# Tuning a minibinder for a DUF2935 protein

The target is a DUF2935 domain-containing protein from Bacillales.

Target sequence: MLFAYGPYQDLRTLDEMRFWKQQEEEHIDVIKELVKDLEPQFVEALDAWKESFTLVLNRITRDIETYIRMNGKSTPAMHQHVMEMARFSLEQSERFLQFLHQMRTTSKAIKGKPTLLTVIDHIARESEYFIGVLQVLKQ

Starting minibinder: QLDFLEDVKDAEDFLAAMDRLIFEIPFYGISGDFLKEFLDFFKEILENLKDDPDIKNYLARRLQRHYDHFEFHFRGDDYFRDIRI

Here is the predicted structure of the unmutated complex.
């Protein structure tokens, strides 16, 4: 039910991507704020992740604006573009999950702190949920 | 049912409760009024937690982001209405 929008399915896909990419982008700042002594290599990696999420988020936002100007109607070419963005967004989130796993298992600033571990795990579960949503929508 | 929320004592419990609400309970058929009641109840629990203010601020933002997302998708939105006009 959640993903059955008929002629608006591509707009719904874009909007879902916008929401979750906003959350992933915000989570970069959350991690840096909550983990005070995070190792420099992880801070640098997080900065790169934020830039990558921001670029994707900006593109998704422009695509949504295009759809609104077309009164939510999609063409085959636009549908193909939405599916390509969904594939990229999904793969980006999969790589982000691999990074989160690496960071949480190797960072000494995180390992000794149960609340931080729980926050990182929750951040990962949000990205996992998004990946699951995109897998359904991509089909 | 909100009974699992009565056992929330810290940020870890709070996040587990949020996970259950957001990721495990189907949103289909849940009214906006019912979800607003959940939001208000979570905010009350959050105020009573003894965790670090930075952690509590994070929890408040997550709760609000998920409420906004649900309300957008289940309340109806002008995006979908404009096609007929």
């Amino acid at each position: 039910m959640l993903f059955a929008y008929g002629p608006y399915q591509d707009l719904r896909t874009l909007d879902e991507m916008r929401f979750w990419k906003q959350q992933e982008e915000e989570h970069i700042d959350v991690i840096k704020e909550l983990v005070k002594d995070l190792e420099p290599q992880f801070v640098e990696a997080l900065d790169a992740w934020k830039e990558s999420f921001t670029l994707v988020l900006n593109r998704i936002t422009r695509d949504i604006e295009t759809y609104i100007r077309m009164n939510g109607k999609s063409t085959p070419a636009m549908h193909q573009h939405v599916m390509e963005m969904a594939r990229f967004s999904l793969e980006q989130s999969e790589r982000f999950l691999q990074f989160l796993h690496q960071m949480r298992t190797t960072s000494k600033a995180i390992k000794g702190k149960p609340t931080l571990l729980t926050v990182i795990d929750h951040i990962a579960r949000e990205s996992e949920y998004f990946i699951g949503v995109l897998q359904v929508l991509k089909q | 049912q909100l009974d699992f929320l009565e056992d929330v004592k810290d940020a870890e419990d709070f996040l587990a409760a949020m996970d259950r609400l957001i990721f495990e309970i189907p949103f289909y058929g849940i009214s906006g009024d019912f979800l607003k009641e959940f939001l208000d109840f979570f905010k009350e629990i959050l105020e009573n937690l003894k965790d670090d203010p930075d952690i509590k601020n994070y929890l408040a933002r997550r709760l609000q982001r998920h409420y906004d997302h649900f309300e957008f998708h289940f309340r109806g939105d002008d995006y979908f209405r404009d096609i007929r006009i």

Every structure here is predicted, and every effect comes from comparing computed interfaces, with nothing measured.

## Along helix 3

Round 1 applies Tyr58Glu and Ile83Ala to the starting binder, our first reference. Tyr58 rests against the target's Val30, Leu34 and Val119, while Ile83, in helix 4, has no consistent partner. The modelled interaction gets much weaker, and the binder can no longer be placed reliably. Putting a charge against a hydrophobic patch is the likely problem, though the substitutions are not tested separately.

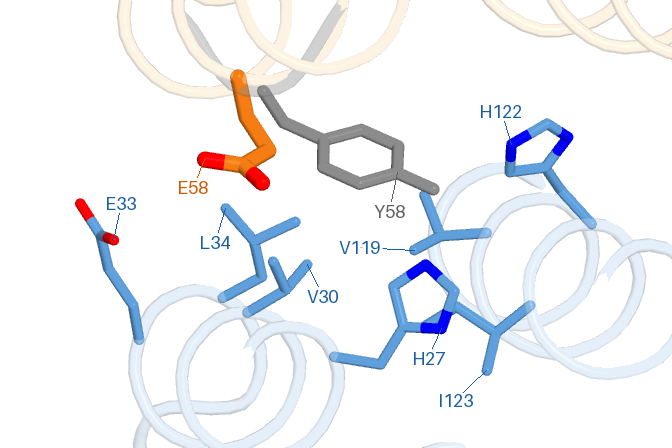
Tyr58Glu, with the old side chain in gray, the new one in orange, and target residues including Val30, Leu34 and Val119 in blue. Dashes in these pictures mark polar contacts in a single prediction; only those that persist from model to model count as bonds in the text.

Round 2 pairs Arg65Phe with Phe72Leu. Arg65 lies against target Gln23 and forms a salt bridge with Glu26, and Phe72 touches target Asp15. The pair is expected to hurt. Phe65 reaches the target's Phe19, Trp20 and Gln23, and Leu72 only grazes the surface. Target Glu26 loses its salt bridges to binder positions 62 and 65, a loss the new aromatic packing may not repay.

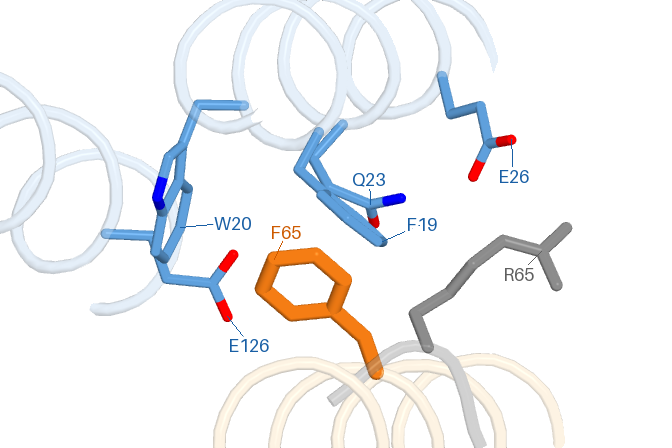
Arg65Phe beside target Phe19, Trp20, Gln23 and Glu26.

Round 3 tries Arg62Asp and His73Ile. Arg62 hydrogen-bonds to the target's Gln23 and His27 and forms salt bridges with Glu26 and Glu126. His73 hydrogen-bonds to target Arg12 and Glu16. The variant comes out ahead in the prediction and becomes the reference.

Asp62 now hydrogen-bonds to target His122, and Ile73 touches target Met1. The contacts do not readily explain the gain, since salt bridges disappear and Asp62 sits near the like charge of target Glu126.

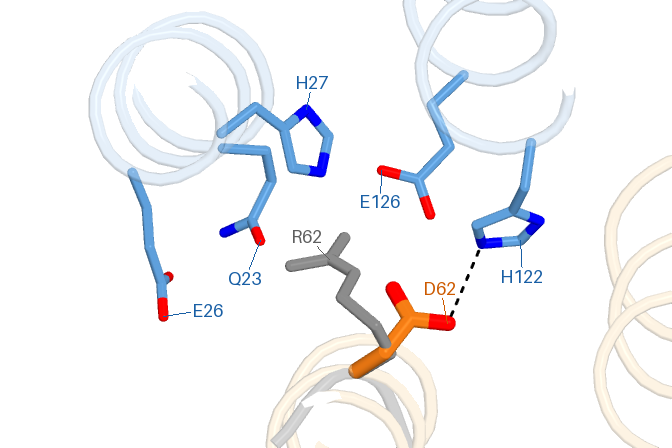
Arg62Asp among target Gln23, Glu26, His27, His122 and Glu126.

In round 4, His69Asn replaces a ring that hydrogen-bonds to target Glu16 and leans on Phe19 and Trp20. The modelled interaction gets weaker. Asn69 keeps only the Phe19 contact, the binder shifts, and its Glu12 loses a hydrogen bond to the backbone of target Thr115. Asparagine is probably too small to span both the acidic and the aromatic neighbours.

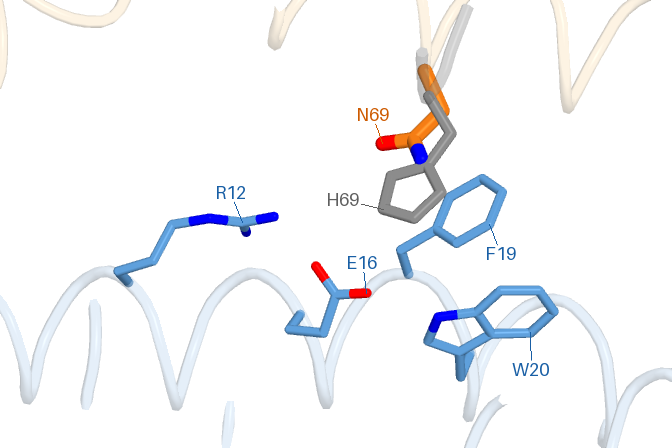
His69Asn with target Glu16, Phe19 and Trp20.

## Helices 1 and 4

Round 5 combines Leu15Tyr and Ile83Val. Leu15, in helix 1, nestles against the target's Thr118, Val119 and His122, while Ile83 just brushes target Leu11 and Ile68. This variant falls far behind in the prediction, with no dependable binding position. A tyrosine too bulky for leucine's space seems a likelier cause than the trimming of a marginal contact.

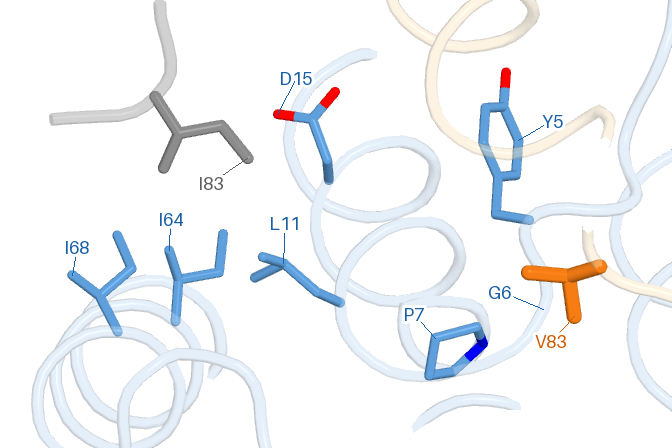
Ile83Val near target Leu11 and Ile68, with the variant laid onto the earlier design's pose.

Round 6 makes the single substitution Phe23His, at a ring that lies across the target's Arg125, Glu126 and Tyr129. The change is expected to hurt. His23 holds no lasting contact, although others appear, including binder Ile22 against target Tyr129. A smaller, more polar ring seems less suited to this surface.

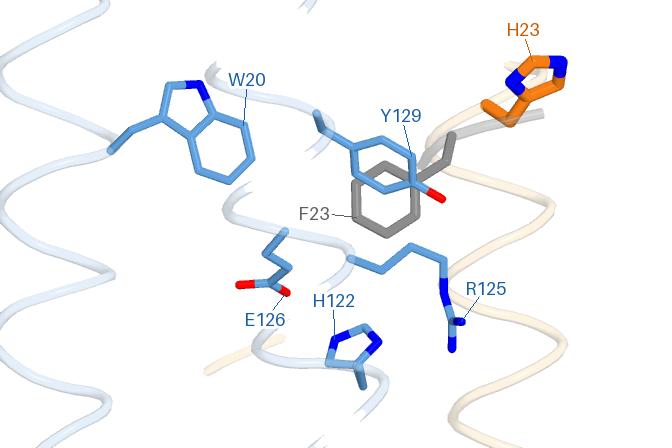
Phe23His with target Arg125, Glu126 and Tyr129.

Round 7 brings Tyr79Lys and Phe80Ala to helix 4, where Phe80 sits against target Leu11 and Tyr79 skims it. The prediction is essentially unchanged, so the reference stays. Lys79 finds no regular partner, and Ala80 meets target Tyr8. Losing both rings at little cost suggests that they carry little of the interface.

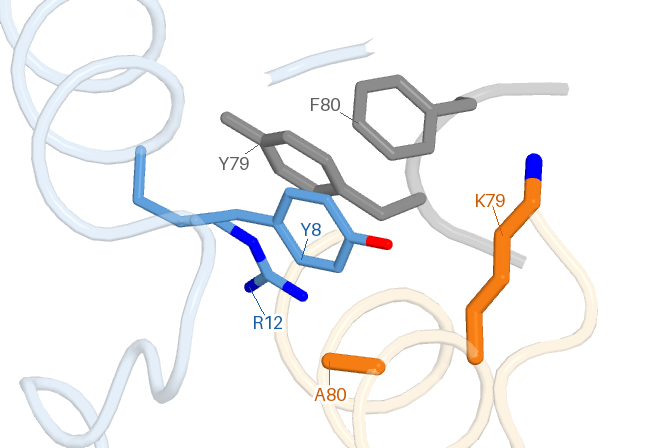
Phe80Ala and Tyr79Lys near target Tyr8 and Arg12, with the old binder laid onto the new pose.

## Charged and polar sites on helices 1 and 3

Round 8 tests Glu24Thr and Arg61Met. Glu24 has no stable contact with the target, whereas Arg61 forms salt bridges with target Glu26 and Glu33. The variant draws level in the prediction and is not kept. Thr24 remains unengaged, and Met61 lightly touches target Val30. Those salt bridges may be worth little, or new packing elsewhere, such as binder Tyr58 on target His122, may offset their loss.

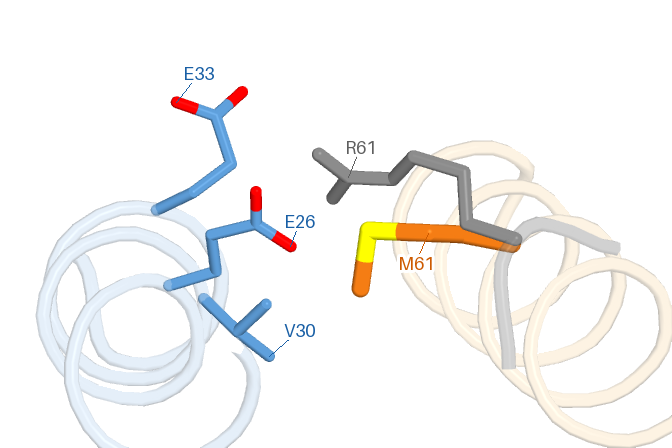
Arg61Met beside target Glu26, Val30 and Glu33.

Round 9 joins Asp19Glu to Phe23Val. Asp19 hydrogen-bonds to target His122, and Phe23 covers target Arg125, Glu126 and Tyr129. The modelled interaction weakens. Neither new side chain keeps a steady contact, and binder Glu12 loses its hold on target Pro114 and the Thr115 backbone. Glutamate may be too long for the hydrogen bond, valine too short for the packing, or both.

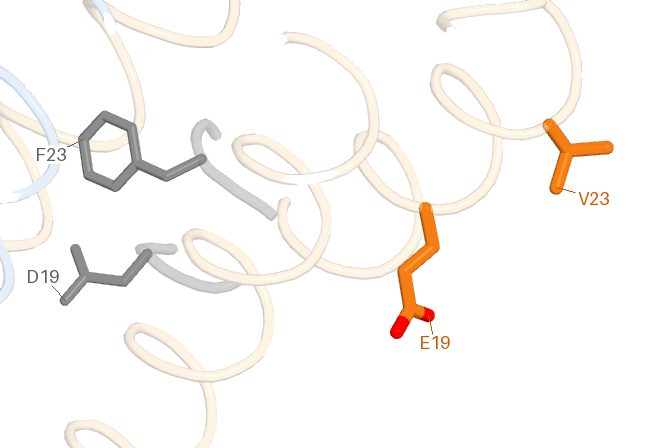
Phe23Val and Asp19Glu, with the old binder laid onto the new pose.

Round 10 introduces His69Arg and Ile73His. His69 contacts the target's Glu16, Phe19 and Trp20, and Ile73 touches its Met1. The pair is expected to make little difference, and the reference stands. Arg69 keeps Phe19 and forms salt bridges with target Asp15 and Glu16, while His73 makes only glancing contacts. Unlike asparagine, arginine can apparently serve both kinds of neighbour, though the two substitutions could be masking each other.

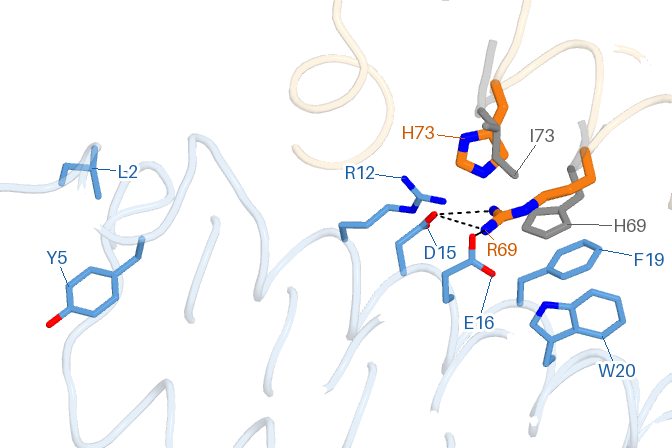
His69Arg and Ile73His with target Arg12, Asp15, Glu16 and Phe19.

Round 11 tries Arg65Lys and Arg84Met. Arg65 hydrogen-bonds to target Gln23 and pairs with Glu26, while Arg84, in a loop, has no regular partner. The modelled interaction holds about steady, and neither substitution is retained. Lys65 preserves the salt bridge, suggesting that either positive side chain will do. Met84 settles against the target's Tyr8, Ile68, Asn71 and Gly72 without evident net benefit.

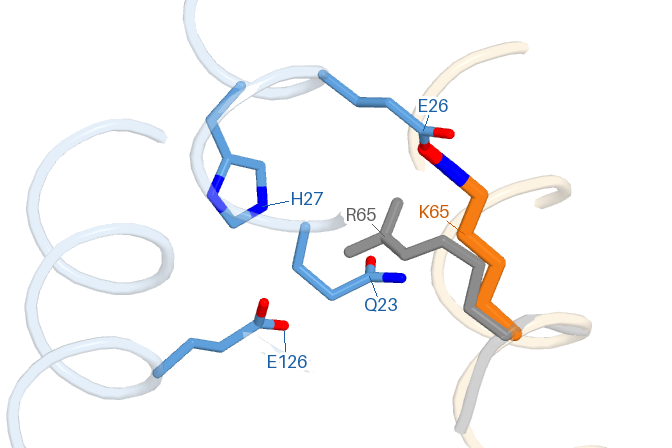
Arg65Lys beside target Gln23 and Glu26.

Round 12 makes Ile22Leu and Ile73Gln. Ile22 grazes target His122, and Ile73 rests on target Met1. The modelled interaction gets stronger, and both substitutions enter the reference.

Leu22 still only grazes His122, but Gln73 hydrogen-bonds to target Glu16. The binder's Asp19 and Tyr58 also gain packing against His122. An amide suits an acidic neighbour, so the new hydrogen bond is a plausible contributor, although its effect cannot be separated from that of Leu22.

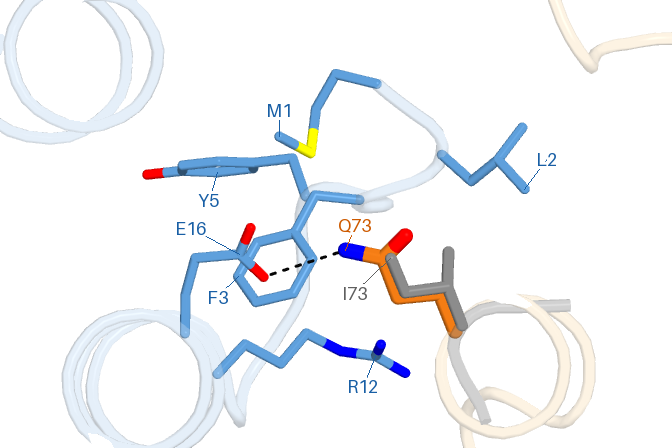
Ile73Gln with target Met1, Arg12 and Glu16.

## Facing the target's C-terminal helix

Round 13 combines Phe23Asp with Tyr58Phe. Phe23 lies on the patch around target Tyr129. Tyr58 now hydrogen-bonds to target His27 and also touches Val30, Val119 and His122. The variant comes out behind in the prediction. Asp23 disengages, Phe58 keeps only Val30, and the binder shifts. Both changes could contribute, since one brings a negative charge toward target Glu126 and the other removes a hydrogen-bonding hydroxyl.

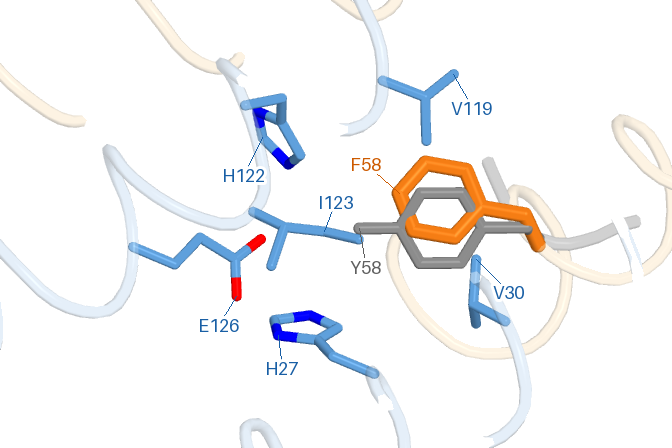
Tyr58Phe among target His27, Val30, Val119 and His122.

Round 14 tests Phe23Met alone, again replacing the ring on target Arg125, Glu126 and Tyr129. This is expected to hurt badly. Like histidine, valine and aspartate before it, methionine makes no lasting contact here. Hydrophobic character alone appears insufficient, and the broad, flat, nonpolar face of phenylalanine is probably what fits.

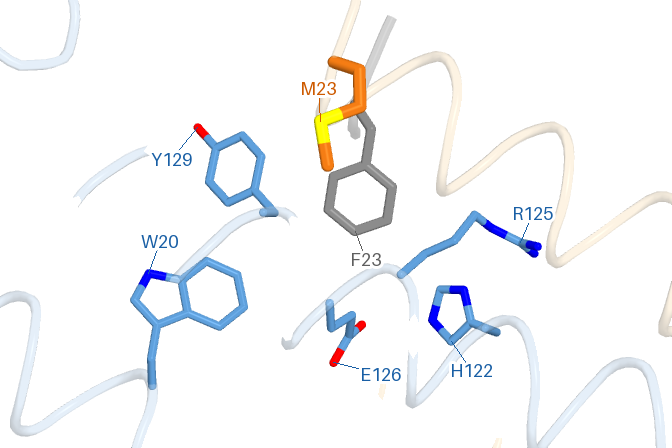
Phe23Met with target Arg125, Glu126 and Tyr129.

Round 15 pairs Glu12Met and His66Lys. Glu12 sits against the target's Pro114, Thr115 and Thr118, hydrogen-bonding to the backbone and side chain of Thr115. His66 touches target Phe19 and Trp20 and hydrogen-bonds to Glu126. The modelled interaction becomes far weaker.

Met12 keeps the packing but loses the hydrogen bonds. Lys66 forms a salt bridge with Glu126 but lets go of Phe19. Specific hydrogen bonds and shape may matter more here than an added charge pair, though either substitution could be responsible.

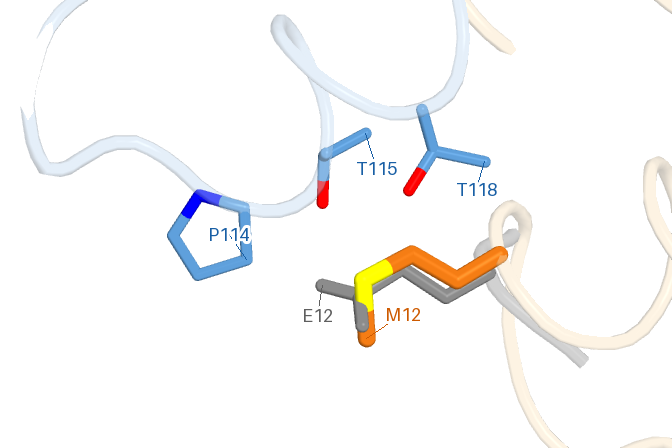
Glu12Met against target Pro114, Thr115 and Thr118.

## The edges and centre of the interface

Round 16 enlarges two side chains with Ile55Phe and Tyr79Trp. Ile55 touches target Leu34, and Tyr79 skims target Asp15. The prediction puts this variant far behind. Phe55 keeps Leu34, and Trp79 spreads over the target's Tyr5, Leu11, Arg12 and Asp15. However, the binder shifts and its Glu12 loses the hydrogen bonds to target Thr115. The extra bulk may win local contacts at the expense of the overall fit.

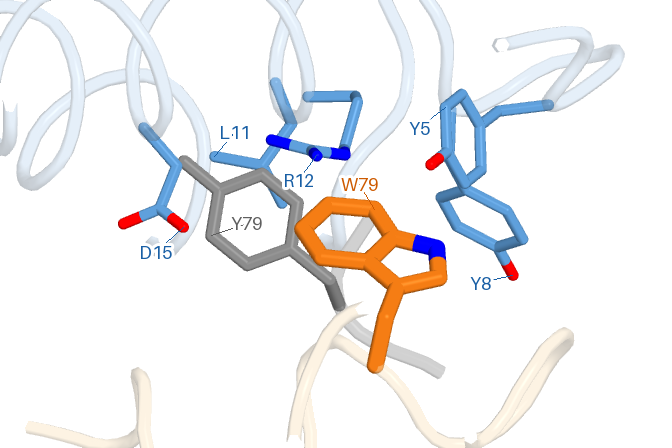
Tyr79Trp near target Tyr5, Leu11, Arg12 and Asp15, with the old binder laid onto the new pose.

Round 17 applies Asp62Arg and His69Arg. Asp62 hydrogen-bonds to target Gln23 and His122, while His69 hydrogen-bonds to target Glu16 and touches Phe19. Together, the substitutions are expected to hurt.

Arg62 forms salt bridges with target Glu26 and Glu126. Arg69 does so with target Asp15 and Glu16, but lies near the target's positive Arg12. Meanwhile, target His122 loses its hydrogen bond to position 62 and its packing with binder Asp19 and Tyr58. Read alongside rounds 3 and 10, this suggests that fitting around His122 matters more than collecting salt bridges.

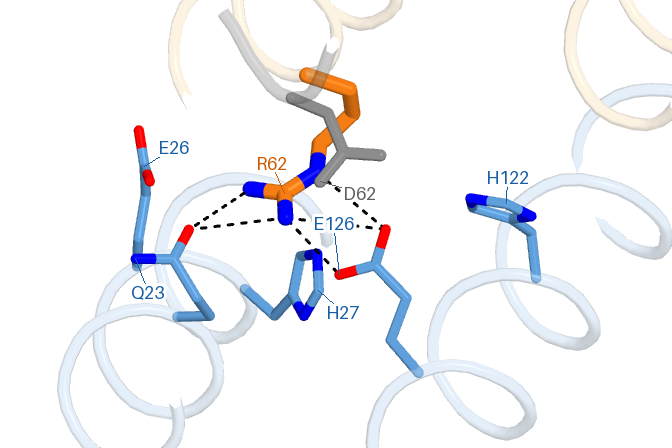
Asp62Arg among target Gln23, Glu26, His122 and Glu126.

Round 18 makes Pro26Phe, at a helix 1 position with no consistent target contact. The variant comes out ahead in the prediction and becomes the reference. Phe26 lies on the target's Tyr129, Gly132 and Val133. Binder Leu22 now meets target Glu126 and Tyr129, while binder Phe23 gives up its contacts. Glycine's lack of a side chain probably leaves room for the new ring, and removing proline may also favor the helix.

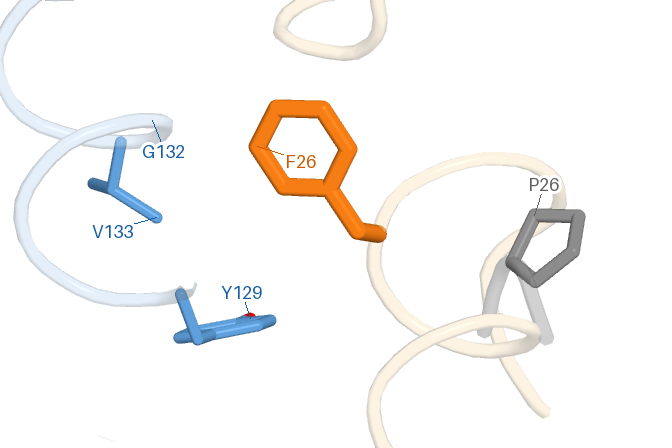
Pro26Phe with target Tyr129, Gly132 and Val133, with the old binder laid onto the new pose.

## What the target wants at the interface

The best design carries Ile22Leu, Pro26Phe, Arg62Asp and His73Gln, and its modelled interaction is much stronger than that of the starting binder.

Final sequence: QLDFLEDVKDAEDFLAAMDRLLFEIFFYGISGDFLKEFLDFFKEILENLKDDPDIKNYLARDLQRHYDHFEFQFRGDDYFRDIRI

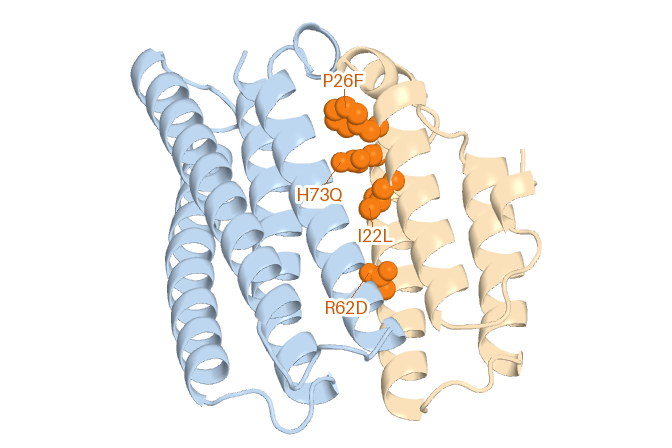
The whole final complex, with the target in pale blue, the binder in pale orange and side chains that differ from the start as orange spheres.

On binder helix 1, the predictions favor a glutamate at position 12 to hydrogen-bond with target Thr115, a leucine at 15 against target Thr118 and Val119, and a short acid at 19 for target His122. The surface around target Tyr129 appears to want a nonpolar aromatic ring. Phe23 supplies it in the earlier designs, where every variant replacing it falls behind, and Phe26 takes over with Leu22 in the best one.

On helix 3, they favor isoleucine at 55 and tyrosine at 58 for the hydrophobic patch around target Leu34. Further along, the preferred set is aspartate at 62 for target His122, a positive charge at 65 for target Glu26, histidine at 66 for target Glu126, histidine or possibly arginine at 69 against target Phe19, and glutamine at 73 for target Glu16. Many of these preferences rest on paired substitutions and remain tentative.

The predictions argue against putting charge on the hydrophobic patches, adding bulk that displaces the binder, or disturbing the hydrogen bonds of binder Glu12. Arg61 and the helix 4 rings look replaceable, and extra salt bridges or peripheral contacts do not by themselves promise stronger predicted binding.